# Editing a nanobody against an Sm domain-containing protein

The starting design is a nanobody (VHH) that sits mainly against the strands of its target, an Sm domain-containing protein from the TACK group. All structures and binding effects here are computed, and none is measured.

Target sequence: MESNRRPLKSLLKNLNNVVQVKLKNDLEYKGRMVQCDSYMNLIMDHATEHRGGELTANYGYIFVRGNNILYITVPNA

Starting nanobody: QVQLQESGGGLVQPGGSLRLSCAASGFTLSNYNMSWVRQAPGEGREWVSTIFGNDGDIFYADSVEGRFTIARDNVKNTLYLLMDSLKSDDTAVYYCARDVNNGGGVVFHYWGQGTQVTVSS

Predicted complex (target, then binder):
């Protein structure tokens, strides 16, 4: 059994929702989560990058590596 | 200039195999995170696999894990996707993509033109 299984089940409930992803290096991504895997890797679409609350880039389609994630905030959870 | 050229697509029967290639120019492939992404007609994009440049870690979408293998050949500066046990659901245009290094995520910034894979009986 993988150590991340419980968080993955919660995350799967939010497929296709807009989420906010805070990274350990102080970057934040906001966008629609369209895929995730058992390693808590995420694929986001319409993704924007933020630092300190300020928009720094509009990337669209990104892969976020699970081991870089500090926390994930779901809308209206 | 960064360029990515996919090849190796085609028509194959269910259960068949294909090897896709992505020839890279303008950069050293092993220094970057490289990905395969596919798109079926009328559908959104689906990430397939990524190999990380810094540590060589490899991840697959659940839909292809155990059937597809991502690999790279540093001498030829070429990325591969070895596809086995192909299913009709694998029918799509397959794109090779390279990141821009930003330290936080893999941004699919540079894309090839794609290669069509069609799995039908």
């Amino acid at each position: 059994m993988e150590s991340n299984r419980r968080p993955l089940k919660s995350l799967l409930k939010n497929l296709n929702n807009v989420v906010q992803v805070k990274l350990k290096n102080d970057l934040e991504y906001k966008g629609r989560m369209v895929q995730c895997d058992s390693y808590m890797n995420l694929i986001m679409d319409h993704a924007t990058e933020h630092r300190g609350g300020e928009l720094t880039a509009n990337y669209g389609y990104i892969f976020v590596r699970g081991n870089n994630i500090l926390y994930i905030t779901v809308p209206n959870a | 200039q960064v360029q990515l050229q996919e090849s190796g697509g085609g028509l194959v029967q269910p259960g068949g195999s294909l090897r896709l290639s992505c020839a890279a120019s303008g950069f050293t492939l092993s220094n970057y995170n490289m990905s395969w992404v596919r798109q079926a007609p009328g559908e959104g994009r689906e990430w397939v696999s990524t190999i990380f440049g810094n540590d060589g870690d490899i991840f697959y979408a659940d839909s292809v894990e155990g059937r597809f293998t991502i690999a790279r050949d540093n001498v030829k500066n070429t990325l591969y996707l070895l596809m086995d046990s192909l299913k009709s659901d694998d029918t799509a245009v397959y794109y090779c993509a390279r990141d821009v290094n930003n330290g936080g995520g893999v941004v699919f910034h540079y894309w090839g033109q794609g290669t069509q894979v069609t799995v039908s009986s």

Numbering runs sequentially along each chain. In the binder's CDR3 loop, V106 and F108 form backbone hydrogen bonds with target F63 and Y61. Binder framework residues V37, R45 and W111 surround target Y61, while CDR2 residues D55 and D57 form salt bridges with target R65. Each trial is compared with the best design so far, called the reference.

## Trial 1: F52->Y, F59->Y and G105->L

Do F52->Y, F59->Y and G105->L make this binder stickier to the target?

Prediction: Yes, stickier. In CDR3, L105 rests on target Y29, Y59 and I62, where glycine offers almost no contact. In CDR2, binder Y52 stays against target F63 and R65, and binder Y59 trades target Y39 for a hydrogen bond to R65. Binder G103 loses its hydrogen bond to target N25. No edit can be credited alone, and all three carry forward.

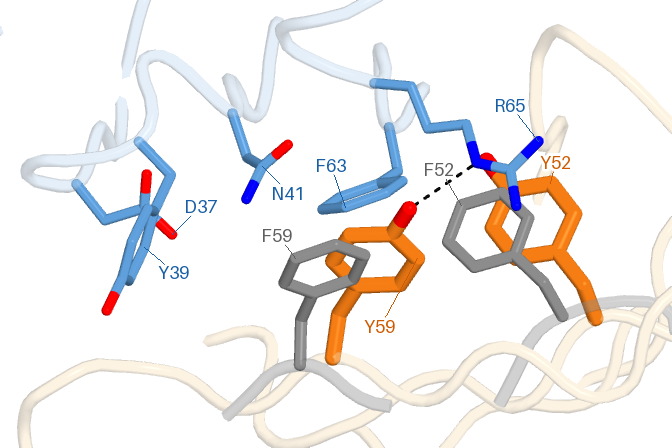
F59->Y and F52->Y, with old side chains gray and new ones orange, beside target Y39, N41, F63 and R65 in blue. Here and below, any dashes link polar atoms that lie close in one sampled model; the text goes by what most predictions agree on, which may be fewer bonds.

## Trial 2: Y52->E and G104->T

Does the variant with Y52->E and G104->T show enhanced affinity over the reference?

Prediction: No, greatly diminished. No reliable binding pose emerges. Glutamate might seem to suit target R65, but it replaces a ring lying against that arginine and F63. The CDR3 threonine could also contribute by restricting the backbone.

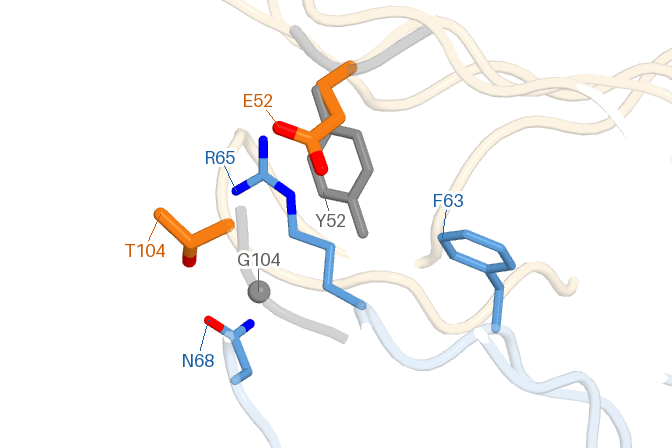
Y52->E and G104->T, laid onto the reference pose near target F63, R65 and N68.

## Trial 3: F108->L

Can the F108->L variant out-bind the reference?

Prediction: No, it falls far short. Binder F108 lies against target I43, Y61, I62 and F63, whereas the variant cannot be placed with confidence. Leucine is also hydrophobic, so its shorter, branched shape may be the problem.

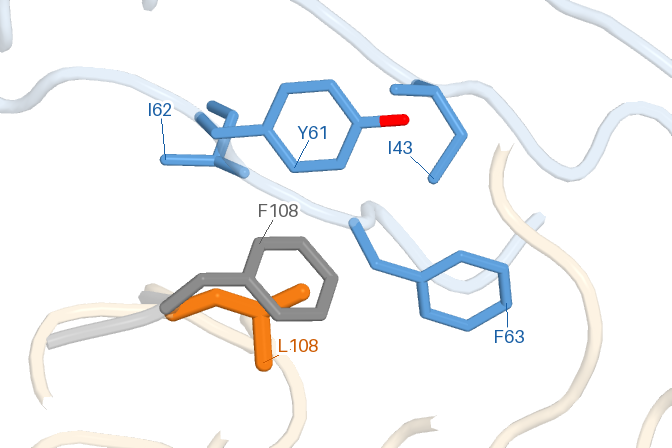
F108->L beside target I43, Y61, I62 and F63.

## Trial 4: Y59->F

How does Y59->F in the binder alter its interaction with the target?

Prediction: It leaves the interaction essentially unaltered. Phenylalanine still contacts target N41, F63 and R65, so the lost hydrogen bond to R65 appears dispensable. The first trial's gain therefore probably comes from one or both of its other edits. The reference keeps tyrosine.

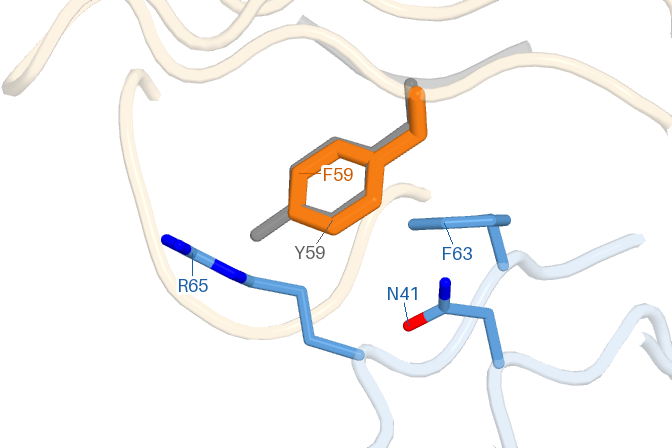
Binder Y59->F beside target N41, F63 and R65.

## Trial 5: F108->Y

Would the F108->Y variant be preferred over the reference for engaging the target?

Prediction: No, the reference binds far better. Tyrosine keeps the backbone bond to target Y61 and most of the packing, losing only I43. Its hydroxyl may be costly to bury in this hydrophobic patch, though the contacts alone do not establish that.

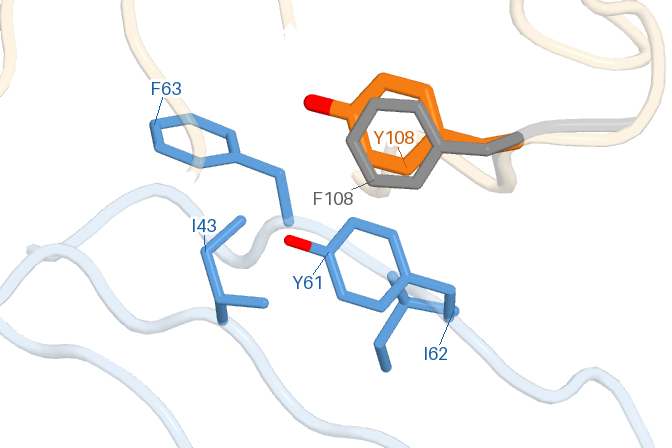
F108->Y beside target I43, Y61, I62 and F63.

## Trial 6: Y59->I and L105->F

Would Y59->I and L105->F leave the nanobody binding any differently from the reference?

Prediction: Yes, far more weakly. The variant finds no convincing pose. Isoleucine removes a ring beside target F63 and R65, while phenylalanine adds bulk near target Y29. Either could be responsible.

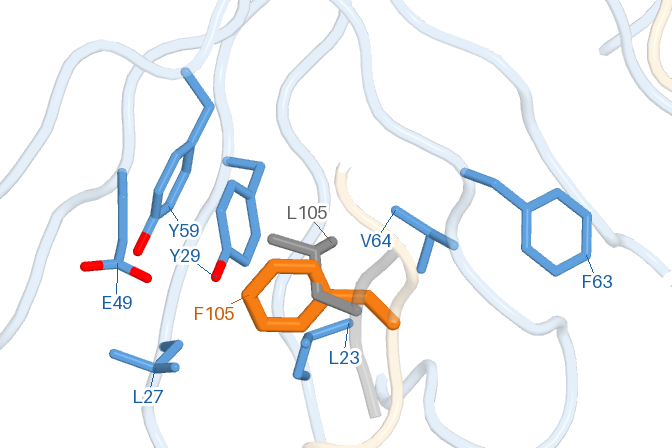
L105->F with target residues including Y29, Y59, F63 and V64.

## Trial 7: Y59->Q and F108->L

Do Y59->Q and F108->L make this binder stickier?

Prediction: No, much less sticky. Two rings that contact target F63 are gone, and the pose is uncertain. Since F108->L is damaging by itself, we learn little about the glutamine.

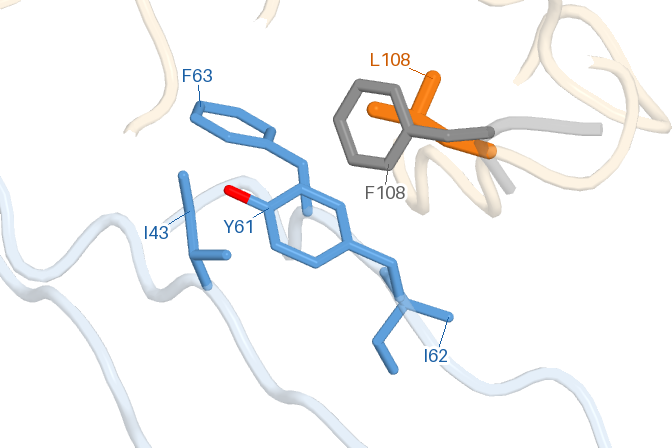
F108->L in this double variant, with target I43, Y61, I62 and F63.

## Trial 8: Y52->K, L105->F and V106->T

Does combining Y52->K, L105->F and V106->T enhance affinity over the reference?

Prediction: No, affinity is sharply diminished. Without a dependable pose, we can only suggest causes. Lysine brings positive charge toward target R65, phenylalanine may crowd target Y29, and threonine adds polarity where valine touches target F63.

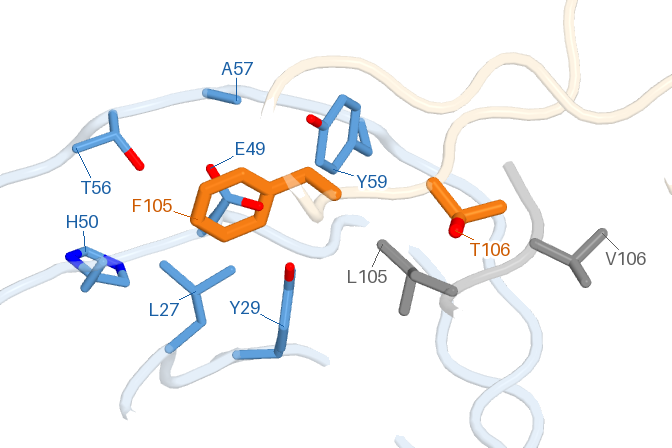
L105->F and V106->T, laid onto the reference pose, with target residues including L27, Y29 and Y59.

## Trial 9: F108->M

Can the F108->M variant out-bind the reference?

Prediction: Yes, it can. Methionine keeps the backbone bond to target Y61 and lies against Y61 and F63, although it gives up I43 and I62. Elsewhere, binder Y52 gains a hydrogen bond to target R65, and binder L105 reaches target V64. A flexible, unbranched side chain may let the surrounding interface settle. This variant becomes the reference.

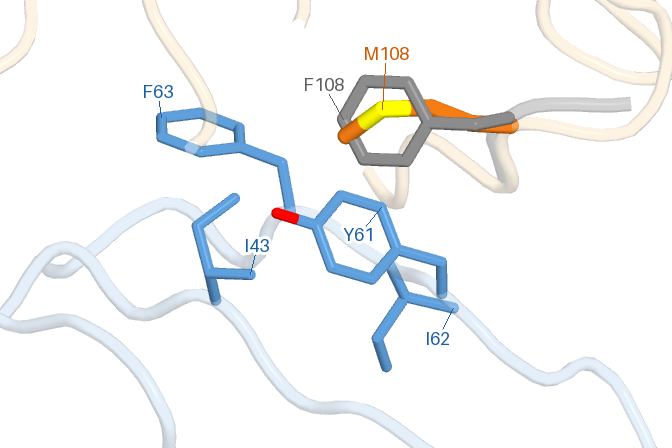
F108->M beside target I43, Y61, I62 and F63.

## Trial 10: Y52->W and L105->A

How do Y52->W and L105->A alter the interaction?

Prediction: The interaction is greatly diminished. Tryptophan loses the hydrogen bond to target R65, and the short alanine no longer reaches target Y59 or V64. New hydrogen bonds from binder N102 and G103 to target Y59 and N25 apparently cannot compensate.

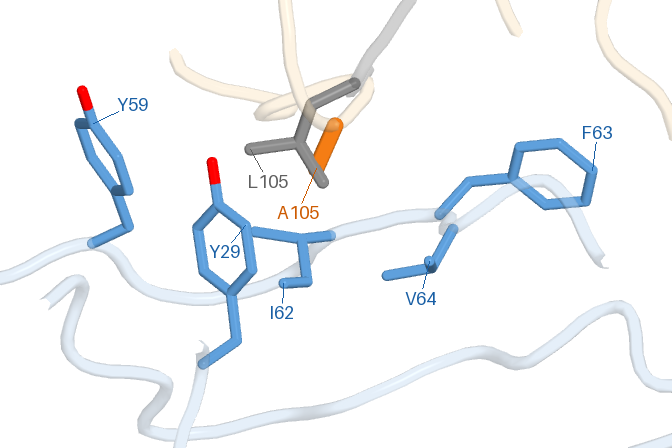
L105->A beside target Y29, Y59, I62, F63 and V64.

## Trial 11: V107->L

Would the V107->L variant be preferred for engaging the target?

Prediction: No, the reference binds much better. Binder V107 touches target Y59 and I62 from between the two CDR3 residues that pair with the target backbone. With leucine, no trustworthy pose appears, suggesting little room for a longer side chain.

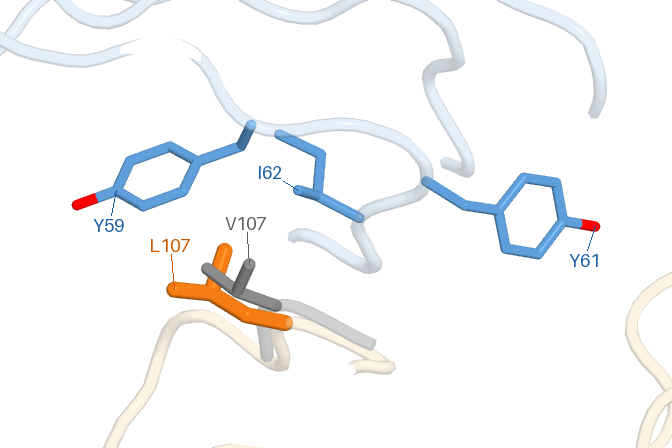
V107->L beside target Y59, Y61 and I62.

## Trial 12: Y52->W

Would Y52->W alone leave the nanobody binding any differently?

Prediction: Yes, much more weakly. Tryptophan still meets target F63 and R65 but loses tyrosine's hydrogen bond, while binder G104 gains one to target N68. The larger ring may fit poorly. This edit could explain trial 10 by itself, leaving the alanine's effect unknown.

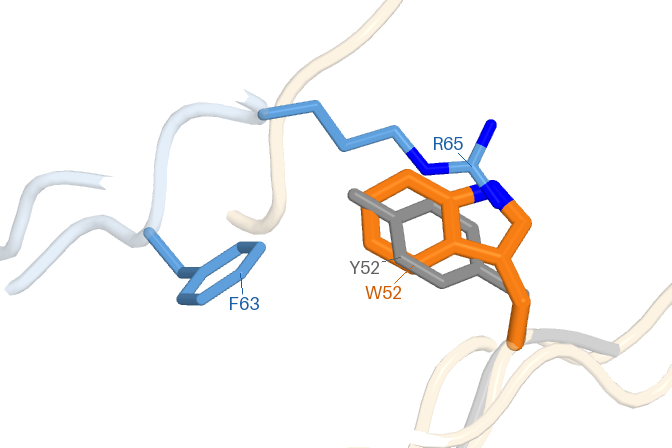
Y52->W beside target F63 and R65.

## Trial 13: Y52->D, D55->Y and V107->F

Do Y52->D, D55->Y and V107->F make the binder stickier?

Prediction: No, far less sticky. The edits remove a ring from beside target F63, replace an aspartate paired with target R65, and add bulk near target I62. The pose is unresolved, and their effects cannot be separated.

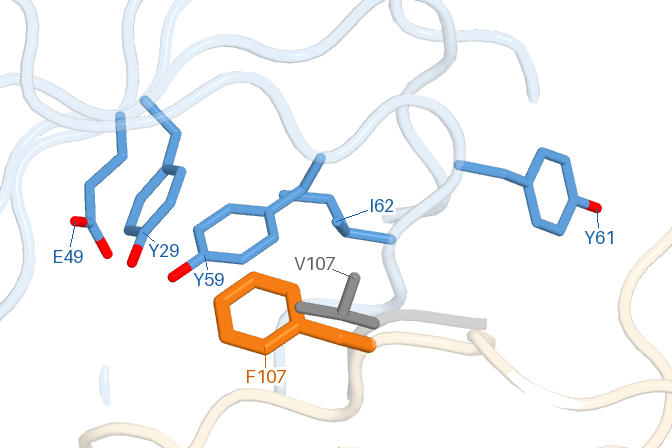
V107->F with target residues including Y59, Y61 and I62.

## Trial 14: Y59->L

Does the binder's Y59->L variant show enhanced affinity over the reference?

Prediction: No, greatly diminished. Leucine loses contact with target N41 and the hydrogen bond to R65. Binder Y52 also loses its F63 contact and R65 hydrogen bond, and binder D55 its salt bridge. A ring at binder position 59 may help organize this whole CDR2 patch.

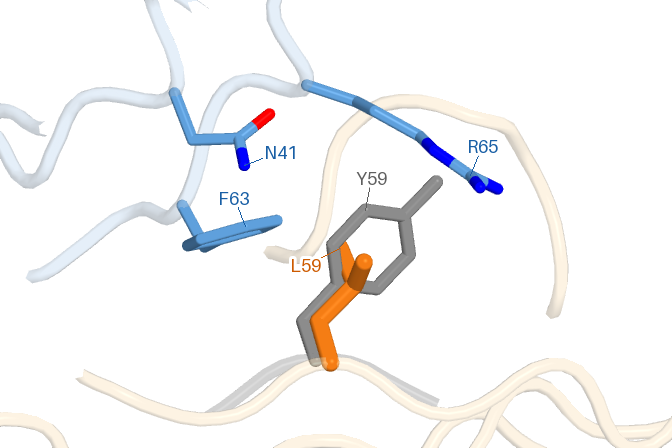
Binder Y59->L beside target N41, F63 and R65.

## Trial 15: Y59->F and L105->V

Can a binder with Y59->F and L105->V out-bind the reference?

Prediction: Yes, it can. Phenylalanine preserves the ring contacts, and valine keeps target Y29, I62 and V64 while releasing target Y59. Binder M108 now touches target I62, and binder D57 leans on target R65, although binder positions 52 and 59 lose their hydrogen bonds to it. Trial 4 hints that valine supplies the gain, but that comparison uses a different background. Both edits carry forward.

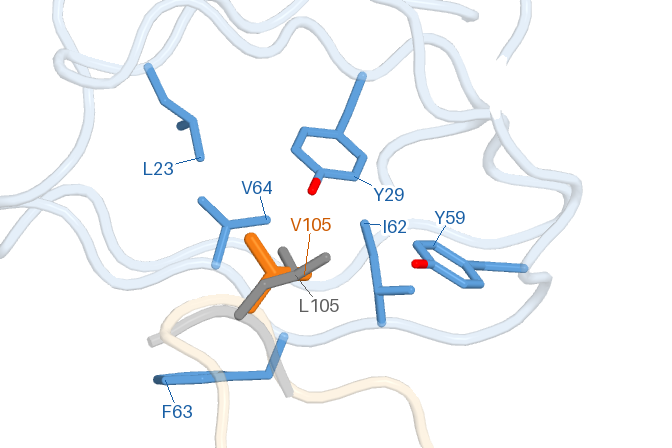
L105->V with target residues including Y29, Y59, I62 and V64.

## Trial 16: G104->P

How does G104->P alter the interaction?

Prediction: It leaves the interaction about the same. Glycine only grazes target F63, R65 and N68, and proline does likewise while also brushing N25. This part of CDR3 seems to tolerate stiffening without benefiting, and glycine stays.

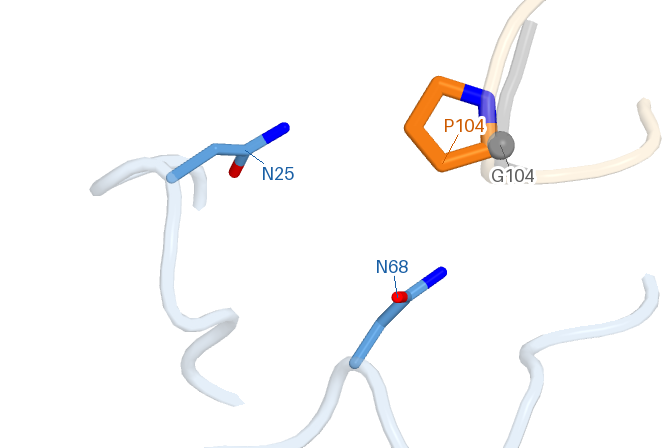
G104->P near target N25 and N68.

## Trial 17: T50->I

Would the T50->I variant be preferred over the reference?

Prediction: No, the reference binds better. In CDR2, isoleucine presses against target F63, which threonine hardly reaches, while binder M108 loses target I62. The added bulk may disturb an already well-filled patch.

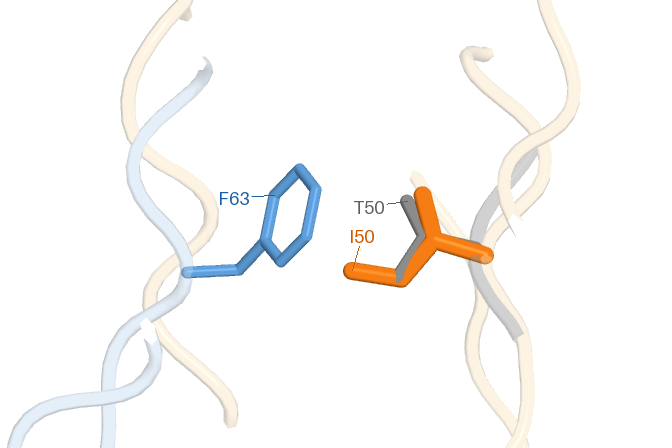
T50->I beside target F63.

## Trial 18: N102->G

Would N102->G leave the nanobody binding any differently?

Prediction: No, essentially no differently. Neither residue makes lasting target contact from this CDR3 position. Binder V105 loses target V64 and binder M108 loses target I62 at no evident cost, so the latter loss alone is unlikely to explain trial 17. The reference stands.

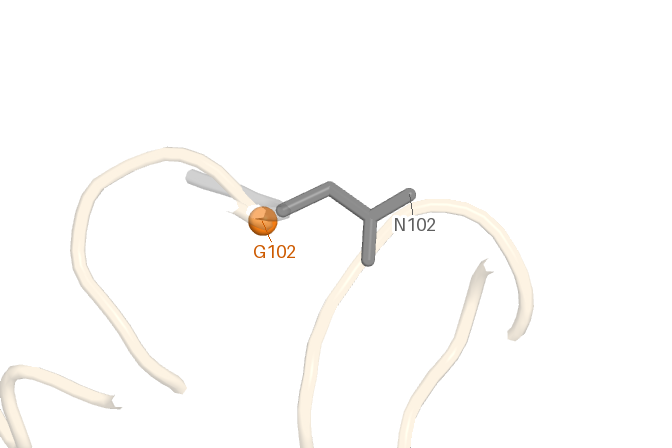
N102->G, with no target residue close enough to draw.

## What this target wants

The best design overall comes from trial 15 and is predicted to bind far better than the start, with a confidently modelled interface. Its net edits are F52->Y, G105->V and F108->M.

Final nanobody: QVQLQESGGGLVQPGGSLRLSCAASGFTLSNYNMSWVRQAPGEGREWVSTIYGNDGDIFYADSVEGRFTIARDNVKNTLYLLMDSLKSDDTAVYYCARDVNNGGVVVMHYWGQGTQVTVSS

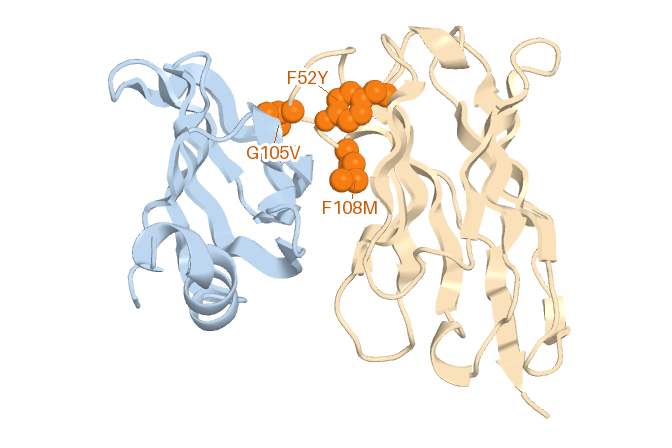
The final complex, with the target pale blue, the binder pale orange and side chains that differ from the start as orange spheres.

The predictions favor close hydrophobic cover of target Y61, I62 and F63, with backbone pairing from binder positions 106 and 108. In CDR3, they favor compact valines at 105 and 107 and flexible methionine at 108, ahead of phenylalanine. Binder framework residues V37, R45, W47 and W111 complete this surface, though no trial tests them.

Around target R65, the favored binder has tyrosine at 52, phenylalanine or tyrosine at 59, and salt bridges from D55 and D57. Ring packing appears to matter more here than extra hydrogen bonds.

The predictions advise against binder leucine or tyrosine at 108, leucine at 59 or 107, tryptophan at 52 and isoleucine at 50. On this surface, they favor a fitting shape over added bulk.